# Side-chain swaps in a minibinder against PurQ

The target is phosphoribosylformylglycinamidine synthase subunit PurQ from Thermus thermophilus.

Target sequence: MRWAIVRFPGANCDEDARFALEKAGIRAEFVWHTERDLRGFDGVFLPGGFSYGDYLRAGALAAKSPVMEAVRRFAEEGRYVVGVCNGFQILTEAGLLPGALLANLNLHFTCKEVGVRVERNDLPFTRLYPRGQVLRLPIAHGEGRYYADPETLARLEGEGLVVFRYAPLKDEADYNPNGSLHDIAGIVSEKGNVLGMMPHPERAVDEVLGNTDGLPFFLGLVKEVAR

Starting binder sequence: SLTPVQQKIPKLIAYLEDLIRQAKATKGGEALVAEIERRMEEAAALPDAEQLKADYELGMQSKFKLDHVKALNQ

This is the structural model for those sequences.
């Protein structure tokens, strides 16, 4: 199994994505944002990080990169695409996922560990978690507020397309870090193959930091289970 | 033998020291170096379980901040 990790200018979480995929036994290869051909890969990872400047929307600029034409075809073929943080922004800007990611409600950059509840566990990304499990995942963003109009939110809810929500860690009252509507932390495409999320599972895979809650996310990509 | 907490603290300290080395080698990393060193010193005065929690949070936050500082140099 081979996954491409797209490198955008200024991206900085791409090495963590490689580490996480390789820890799960997946062959991970970097692909520049100028690449137009993703044939031969089984999945594509769009990492987070700084792409084009502090005051510009990094996701909007990256969504116009040449590689995104190939990512669109890849997604239309039903192959796996995962966008984390800026990668989620890229997916919404490219129209592969609905909605938008706006400035955090408090207008501050947020960097902390948050509770993230698994809303469904029938996808490769989540099949190794009990449904309803609250994960401890790090976040780091200033534009992490998920927004969609009421019709789109109703469709996301009615079709079961919300995969992750912000949720309290025991006795935590202020658990939604950015004002995301419906506590949405991650959503999936109708086919179930394109996932966008704001928390960073790739930074919760190493025992040295004492938190591996993100590791089952990657392990599930290779462990095919008859359903 | 050592408790799980006592086993993790030295590894996390080594991780933080590596972040300091990287921040020192990064243009604009001086404020981050000072923050990590100060918070490590404060955490070292805590009981082991509290130190582990403080150093974990520091390591997680500092990695993102270091990556941001590096990105500003590009």
């Amino acid at each position: 199994m081979r996954w491409a990790i797209v490198r955008f200018p200024g991206a900085n979480c791409d090495e963590d994505a490689r580490f996480a995929l390789e820890k799960a036994g997946i062959r991970a290869e970097f692909v520049w944002h100028t690449e137009r051909d993703l044939r031969g890969f089984d999945g594509v990872f769009l990492p987070g990080g700084f792409s084009y400047g502090d005051y510009l929307r990094a996701g909007a600029l990256a969504a116009k990169s040449p590689v995104m034409e190939a990512v669109r075809r890849f997604a239309e073929e039903g192959r796996y695409v995962v966008g984390v943080c800026n990668g989620f922004q890229i997916l919404t800007e490219a129209g592969l996922l609905p909605g938008a990611l706006l400035a955090n409600l408090n207008l501050h950059f947020t960097c902390k560990e948050v509770g993230v509840r698994v809303e469904r566990n029938d996808l490769p990304f989540t099949r190794l978690y009990p449904r309803g499990q609250v994960l401890r995942l790090p976040i780091a963003h200033g534009e992490g507020r998920y927004y969609a109009d009421p019709e789109t939110l109703a469709r996301l809810e009615g079709e079961g397309l919300v995969v992750f929500r912000y949720a309290p860690l025991k006795d935590e009252a202020d658990y939604n870090p950015n004002g995301s509507l419906h506590d949405i932390a991650g959503i999936v495409s109708e086919k179930g193959n394109v996932l966008g999320m704001m928390p960073h599972p790739e930074r919760a895979v190493d025992e040295v930091l004492g938190n591996t809650d993100g590791l089952p996310f990657f392990l599930g990509l290779v462990k095919e289970v008859a359903r | 033998s050592l408790t799980p907490v006592q086993q993790k603290i030295p590894k996390l300290i080594a991780y933080l020291e590596d972040l300091i080395r990287q921040a020192k080698a990064t243009k604009g990393g001086e404020a981050l170096v000072a923050e990590i060193e100060r918070r490590m010193e404060e955490a070292a005065a805590l009981p082991d379980a509290e130190q582990l929690k403080a150093d974990y949070e520091l390591g997680m936050q500092s990695k993102f901040k270091l990556d941001h500082v590096k990105a500003l140099n590009q």

Every structure and binding outcome described here is computed, and none has been measured.

## Trial 1: K8H and D67Y

Binder K8, on helix 1, grazes target G210. Binder D67, on helix 3, forms a salt bridge with target R203 and a backbone hydrogen bond to target N12. Swapping both is predicted to weaken binding greatly, leaving no reliable complex. Trading the carboxylate for a bulky ring is the likelier cause, though the swaps are not separated.

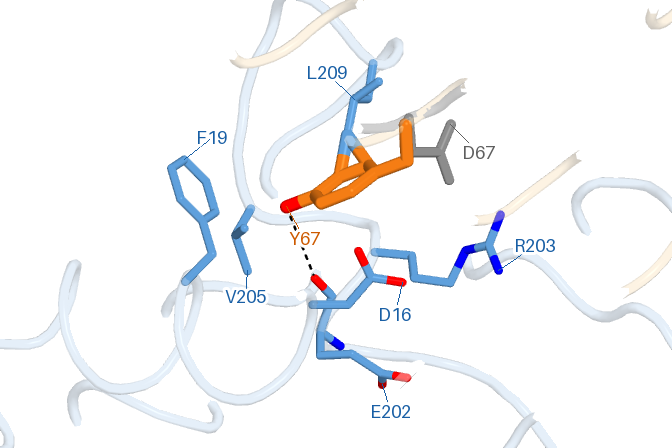
D67Y near target D16, E202 and R203, with the old binder overlaid on the new pose (old side chain gray, new one orange, target residues blue). These views use one predicted model apiece and draw its polar contacts as dashes; the text follows the consensus of the predictions, so the two can differ.

## Trial 2: E57Q and H68Y

On binder helix 3, E57 has no lasting target contact, and H68 brushes target N12 and D54. The pair is slightly inferior by the score and is dropped. The new tyrosine rests against target F50, and binder K11, F64 and Q74 pick up target V208, I139 and G10, respectively. These added contacts do not explain the small loss.

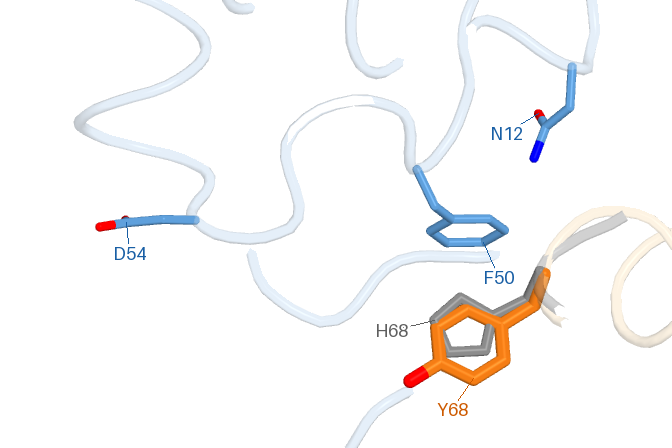
H68Y beside target N12, F50 and D54.

## Trial 3: Y56N

Binder Y56, on helix 3, hydrogen-bonds to target E113 and N211 and lies against L209. With asparagine, predicted affinity is about level, so the incumbent stays. N56 keeps the L209 contact and bonds to the backbone of target L209 and G210, which may compensate for the lost tyrosine interactions.

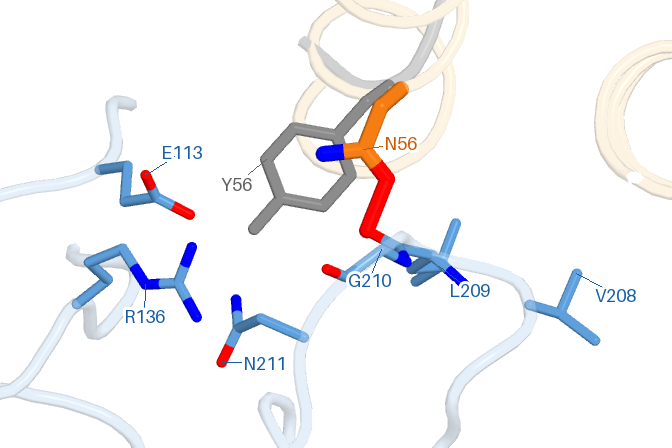
Y56N among target E113, L209, G210 and N211.

## Trial 4: Y56M and M60Q

Binder Y56 meets target E113, L209 and N211, while M60, a helical turn away, nestles against target K112 and P138. The result is a predicted loss, and the binder's placement becomes uncertain. Methionine cannot reproduce the tyrosine's hydrogen bonds, and glutamine may suit the nonpolar proline ring poorly. Either could be responsible.

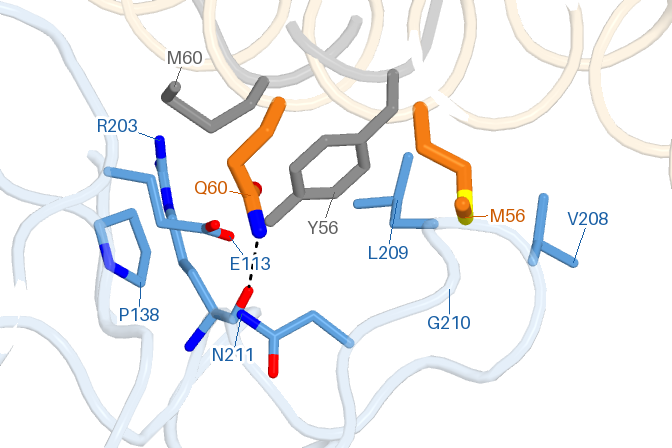
Y56M and M60Q near target E113, P138, L209 and N211.

## Trial 5: F64Y and D67Q

Binder F64, on helix 3, sits against target C111, A140, H200 and R203, and binder D67 pairs with that same arginine. Predicted affinity falls sharply, with no dependable pose to inspect. The added hydroxyl may crowd the ring's site, or losing the negative charge may be enough.

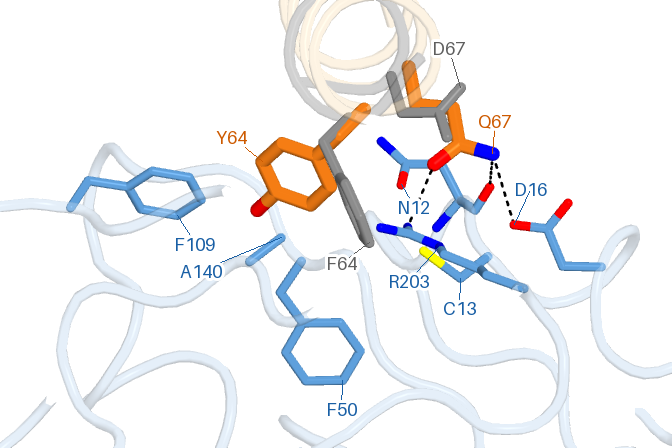
F64Y and D67Q near target N12, A140 and R203.

## Trial 6: K63N

Binder K63, on helix 3, forms a salt bridge with target D16 while lying near the like-charged target R203. This swap alone makes the design far less likely to bind, by the model, and no clear binding mode remains. Asparagine is short and neutral, so the D16 pairing probably matters more than any relief from repulsion by R203.

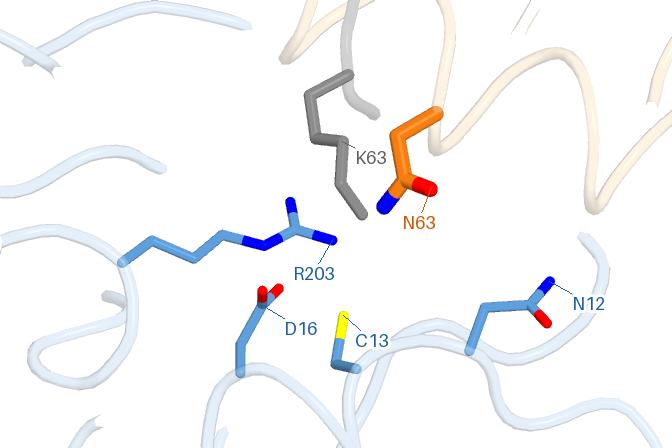
K63N beside target N12, D16 and R203.

## Trial 7: K11W, Y56L and F64D

Binder K11, on helix 1, skims target V208. Binder Y56 bonds to target E113 and N211, and F64 covers the target patch around C111 and A140. The combination is a large predicted loss with no trustworthy pose. Putting a carboxylate in place of the aromatic ring looks costly, but the other swaps may contribute.

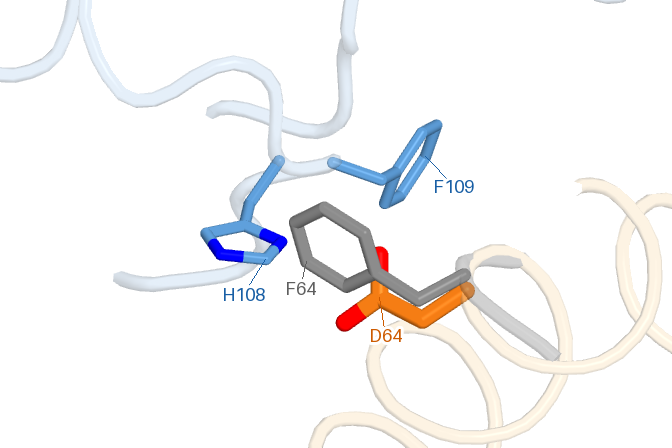
F64D with target H108 and F109, the old binder overlaid on the new pose.

## Trial 8: Q61N, F64Y and A71F

Along binder helix 3, Q61 hydrogen-bonds to the backbone of target C111, F64 rests on that cysteine, and A71 lightly meets target G10 and N12. The variant is far inferior by the score, and its position is unresolved. A shorter amide might miss the backbone, and either enlarged side chain might clash.

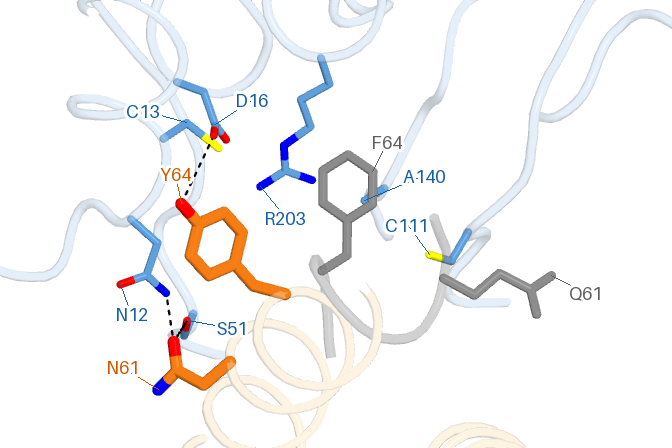
F64Y and Q61N near target C111, A140 and R203.

## Trial 9: M60K, K63N and D67S

Binder M60 lies against target K112 and P138, while binder K63 and D67 pair with target D16 and R203. Together the swaps are predicted to weaken binding severely, and no credible complex emerges. K63N already does this alone, so the result says little about the other swaps.

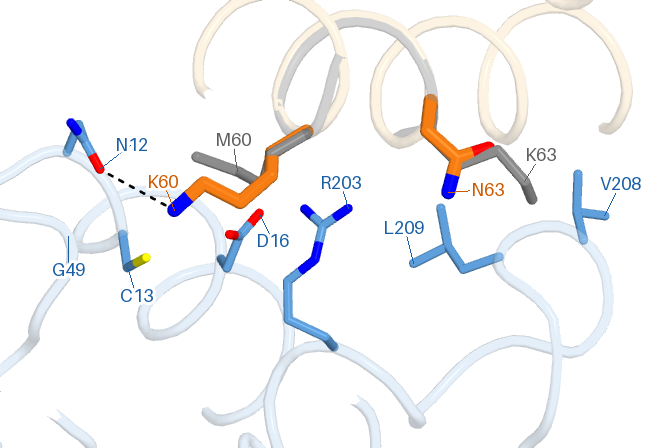
M60K and K63N with target D16, R203 and V208, the old binder overlaid on the new pose.

## Trial 10: A44K

Binder A44, on helix 2, makes no persistent contact with the target. Predicted binding is essentially unchanged, and the swap is not kept. K44 also stays off the interface, which probably explains the tolerance. Elsewhere, binder A71 gains a backbone hydrogen bond to target S51 without evident benefit.

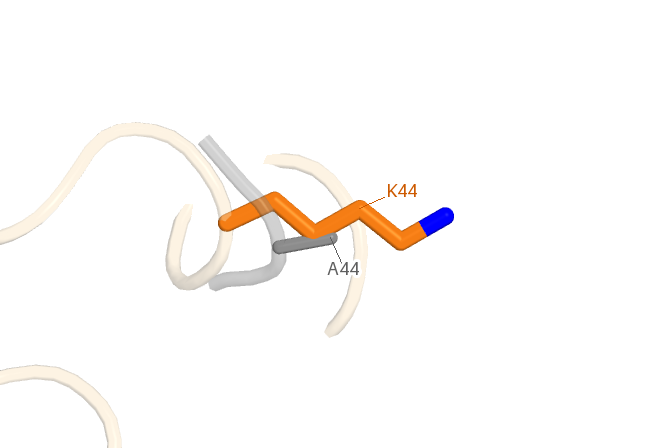
A44K, with no target residue near enough to draw.

## Trial 11: D67T

Binder D67 contacts target N12 and pairs with R203, but also sits near the target's negatively charged D16. Threonine brings a large predicted loss and an uncertain pose. This isolates position 67 and suggests that the salt bridge outweighs repulsion from D16. Threonine's branched side chain may also sit poorly in the helix.

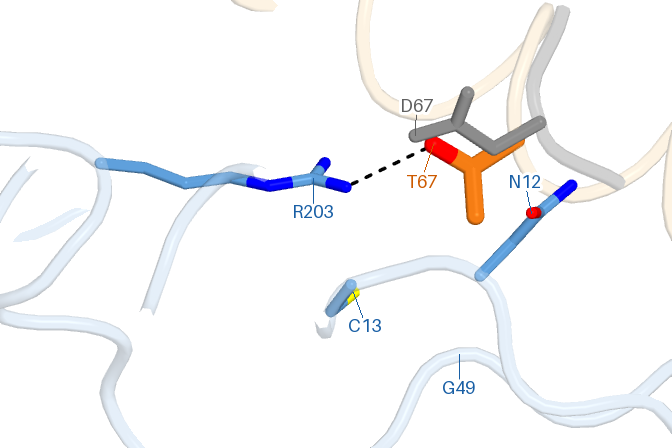
D67T beside target N12, C13 and R203.

## Trial 12: Y56I and D67Q

Binder Y56 bonds to target E113 and N211, and binder D67 to target N12 and R203. Predicted affinity falls steeply, and the new contacts cannot be trusted. Every variant that removes the charge at 67 has fared this way, which points to D67Q without clearing Y56I.

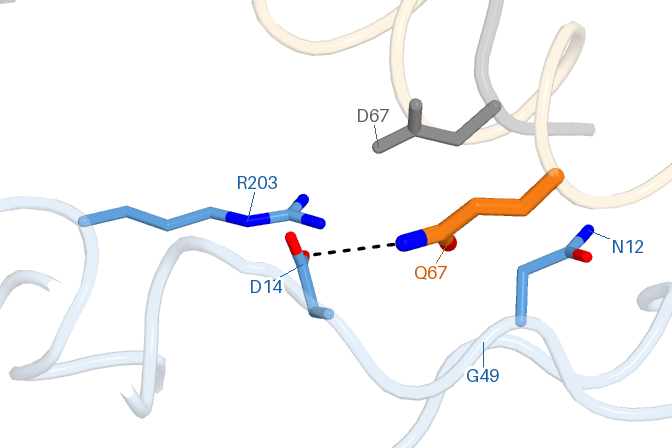
D67Q near target N12, D14 and R203.

## Trial 13: Y56Q

The incumbent is still the starting design, whose Y56 touches target E113, L209 and N211. Glutamine is predicted to strengthen binding, and this variant becomes the incumbent. Q56 keeps L209 but gives up the tyrosine's hydrogen bonds, while binder L12, on helix 1, gains contact with target V208. With asparagine neutral here, the ring appears dispensable, and the longer amide may let the helices settle better against the target.

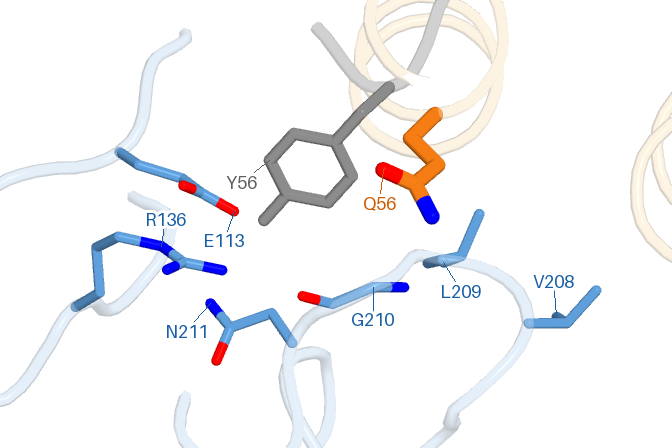
Y56Q among target E113, V208, L209 and N211.

## Trial 14: L12I and H68Y

In the incumbent, binder L12 leans on target V208 and binder H68 on target Y52. Predicted affinity rises, and both swaps are carried forward. I12 retains V208, Y68 spans target F50 and Y52, and binder Q56 gains a hydrogen bond to the V208 backbone. Broader aromatic contact may help, but H68Y was part of a slight loss in trial 2, so neither swap earns sole credit.

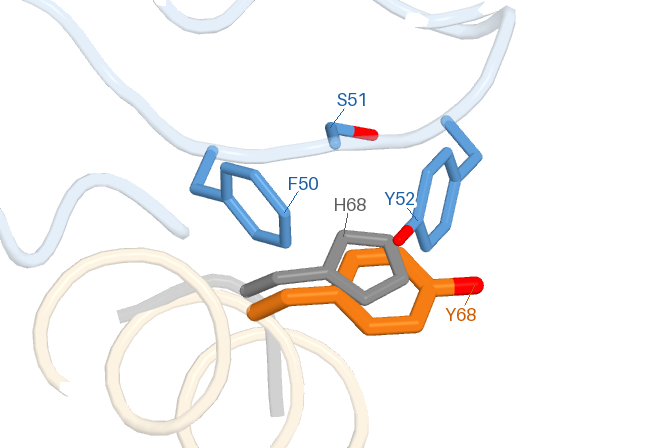
H68Y beside target F50, S51 and Y52.

## Trial 15: K11F

Binder K11 makes only glancing contact with target V208. Phenylalanine gives a slight predicted loss and is set aside. The ring does settle onto V208, while binder Y68 leaves target Y52 for F109 and the A140 backbone. That rearrangement may offset the added hydrophobic contact.

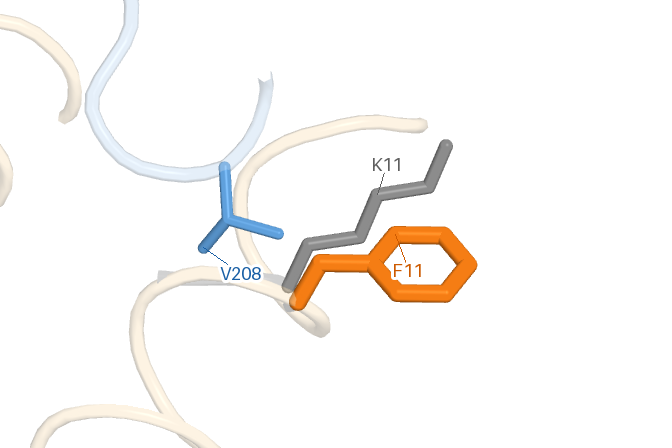
K11F next to target V208.

## Trial 16: E57K and A71G

Binder E57 has no regular partner on the target, and binder A71 grazes target G10, N12 and F50. The design is about as likely to bind as before, by the model, so the incumbent stands. G71 makes a backbone hydrogen bond to target S51, and binder Y68 bonds to the backbone of target Y52 and G53. The extra bonds bring no net predicted benefit.

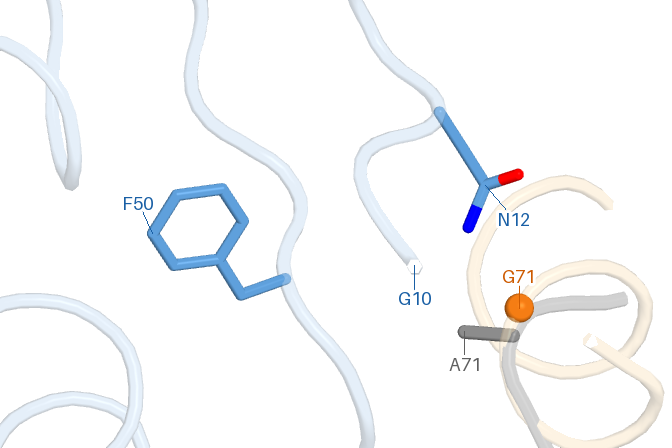
A71G near target G10, N12 and F50.

## Trial 17: F64Y, D67I and Y68D

Binder F64 now touches target F50, C111, P138, A140, H200 and R203. Binder D67 pairs with R203, and Y68 lies against target F50 and Y52. The variant is far inferior by the score and has no settled pose. Losing the salt bridge could suffice, though both aromatic positions change too.

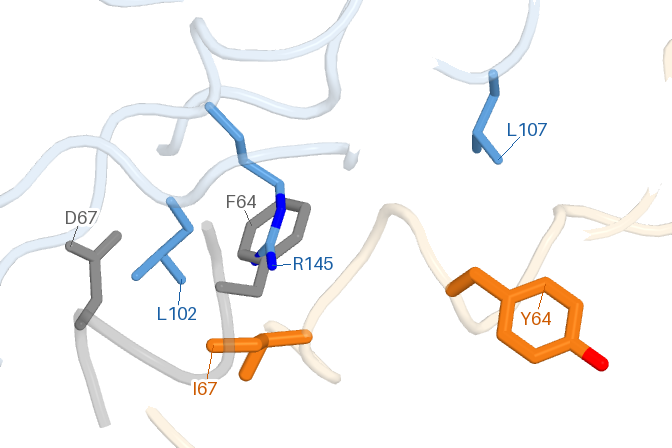
F64Y and D67I with target L102, L107 and R145, the old binder overlaid on the new pose.

## Trial 18: E17D, E30A and A71G

Binder E17 on helix 1 and E30 on helix 2 lack stable target contacts, while A71 brushes target G10, N12 and F50. The result is a predicted gain, and all three swaps enter the incumbent. D17 and A30 stay off the interface, G71 only skims target G10, N12 and S51, and binder Y68 loses target Y52. The contacts offer no clear explanation.

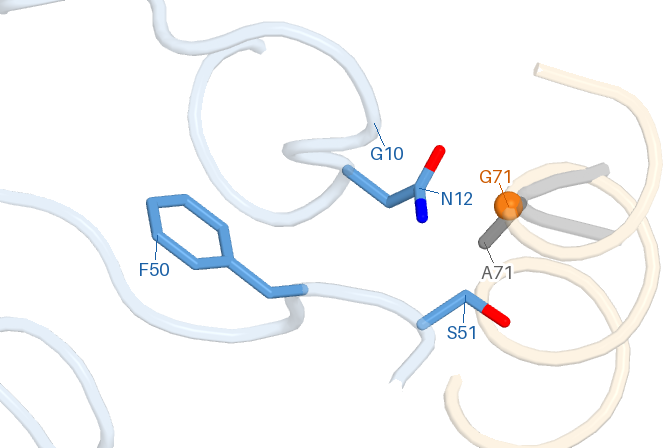
A71G near target G10, N12, F50 and S51.

## Trial 19: G71A

Binder G71, in light contact with target G10, N12 and S51, reverts to alanine. Predicted affinity falls, so glycine stays. A71 grazes target G10, N12, G49 and F50, and the loss comes despite a new salt bridge from binder K8 to target E207. Omitting the methyl group may ease the fit against these target loops, although the neutral trial 16 suggests that the benefit depends on the surrounding sequence.

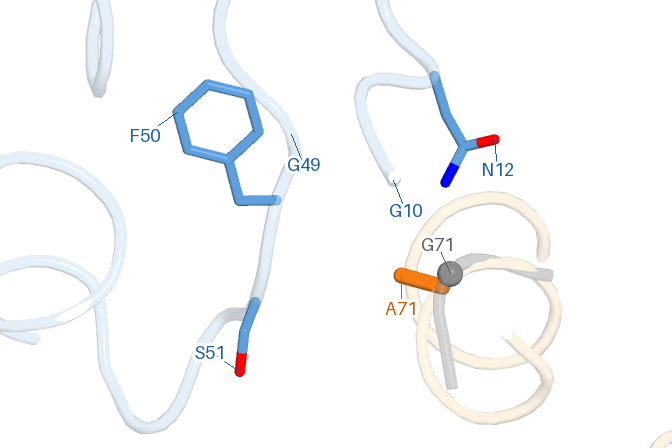
G71A near target G10, N12, G49 and F50.

## The resulting design

The best design comes from trial 18 and carries L12I, E17D, E30A, Y56Q, H68Y and A71G. It is far superior to the start by the score, and its interface is predicted with confidence.

Final binder sequence: SLTPVQQKIPKIIAYLDDLIRQAKATKGGAALVAEIERRMEEAAALPDAEQLKADQELGMQSKFKLDYVKGLNQ

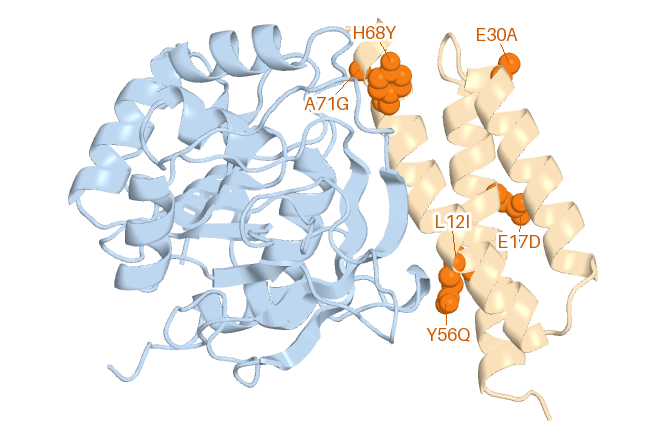
The final complex, with the target pale blue, the binder pale orange and side chains that differ from the start as orange spheres.

## What PurQ wants from a binder

The predictions favor an interface carried by binder helix 3, with complementary charges: K63 opposite target D16, and D67 opposite target R203. Each has a single swap that causes a large predicted loss.

They also favor keeping the binder's aromatic F64 against target C111, A140 and H200, nonpolar M60 against target K112 and P138, and the Q61 amide at the C111 backbone. These positions change only in combinations, so their requirements are less certain.

Toward one end, glutamine is the best residue tried at binder 56, joining hydrophobic I12 and Y15 of helix 1 around target V208 and L209. Toward the other, binder Y68 and Q74 meet target S51 and G10, and glycine is preferred to alanine at binder 71 in the final sequence.

The predictions argue against neutralizing binder 63 or 67 and, more tentatively, against adding polarity at 64. Extra peripheral contacts are a poor guide by themselves, since several variants gain them while predicted affinity stays level or falls.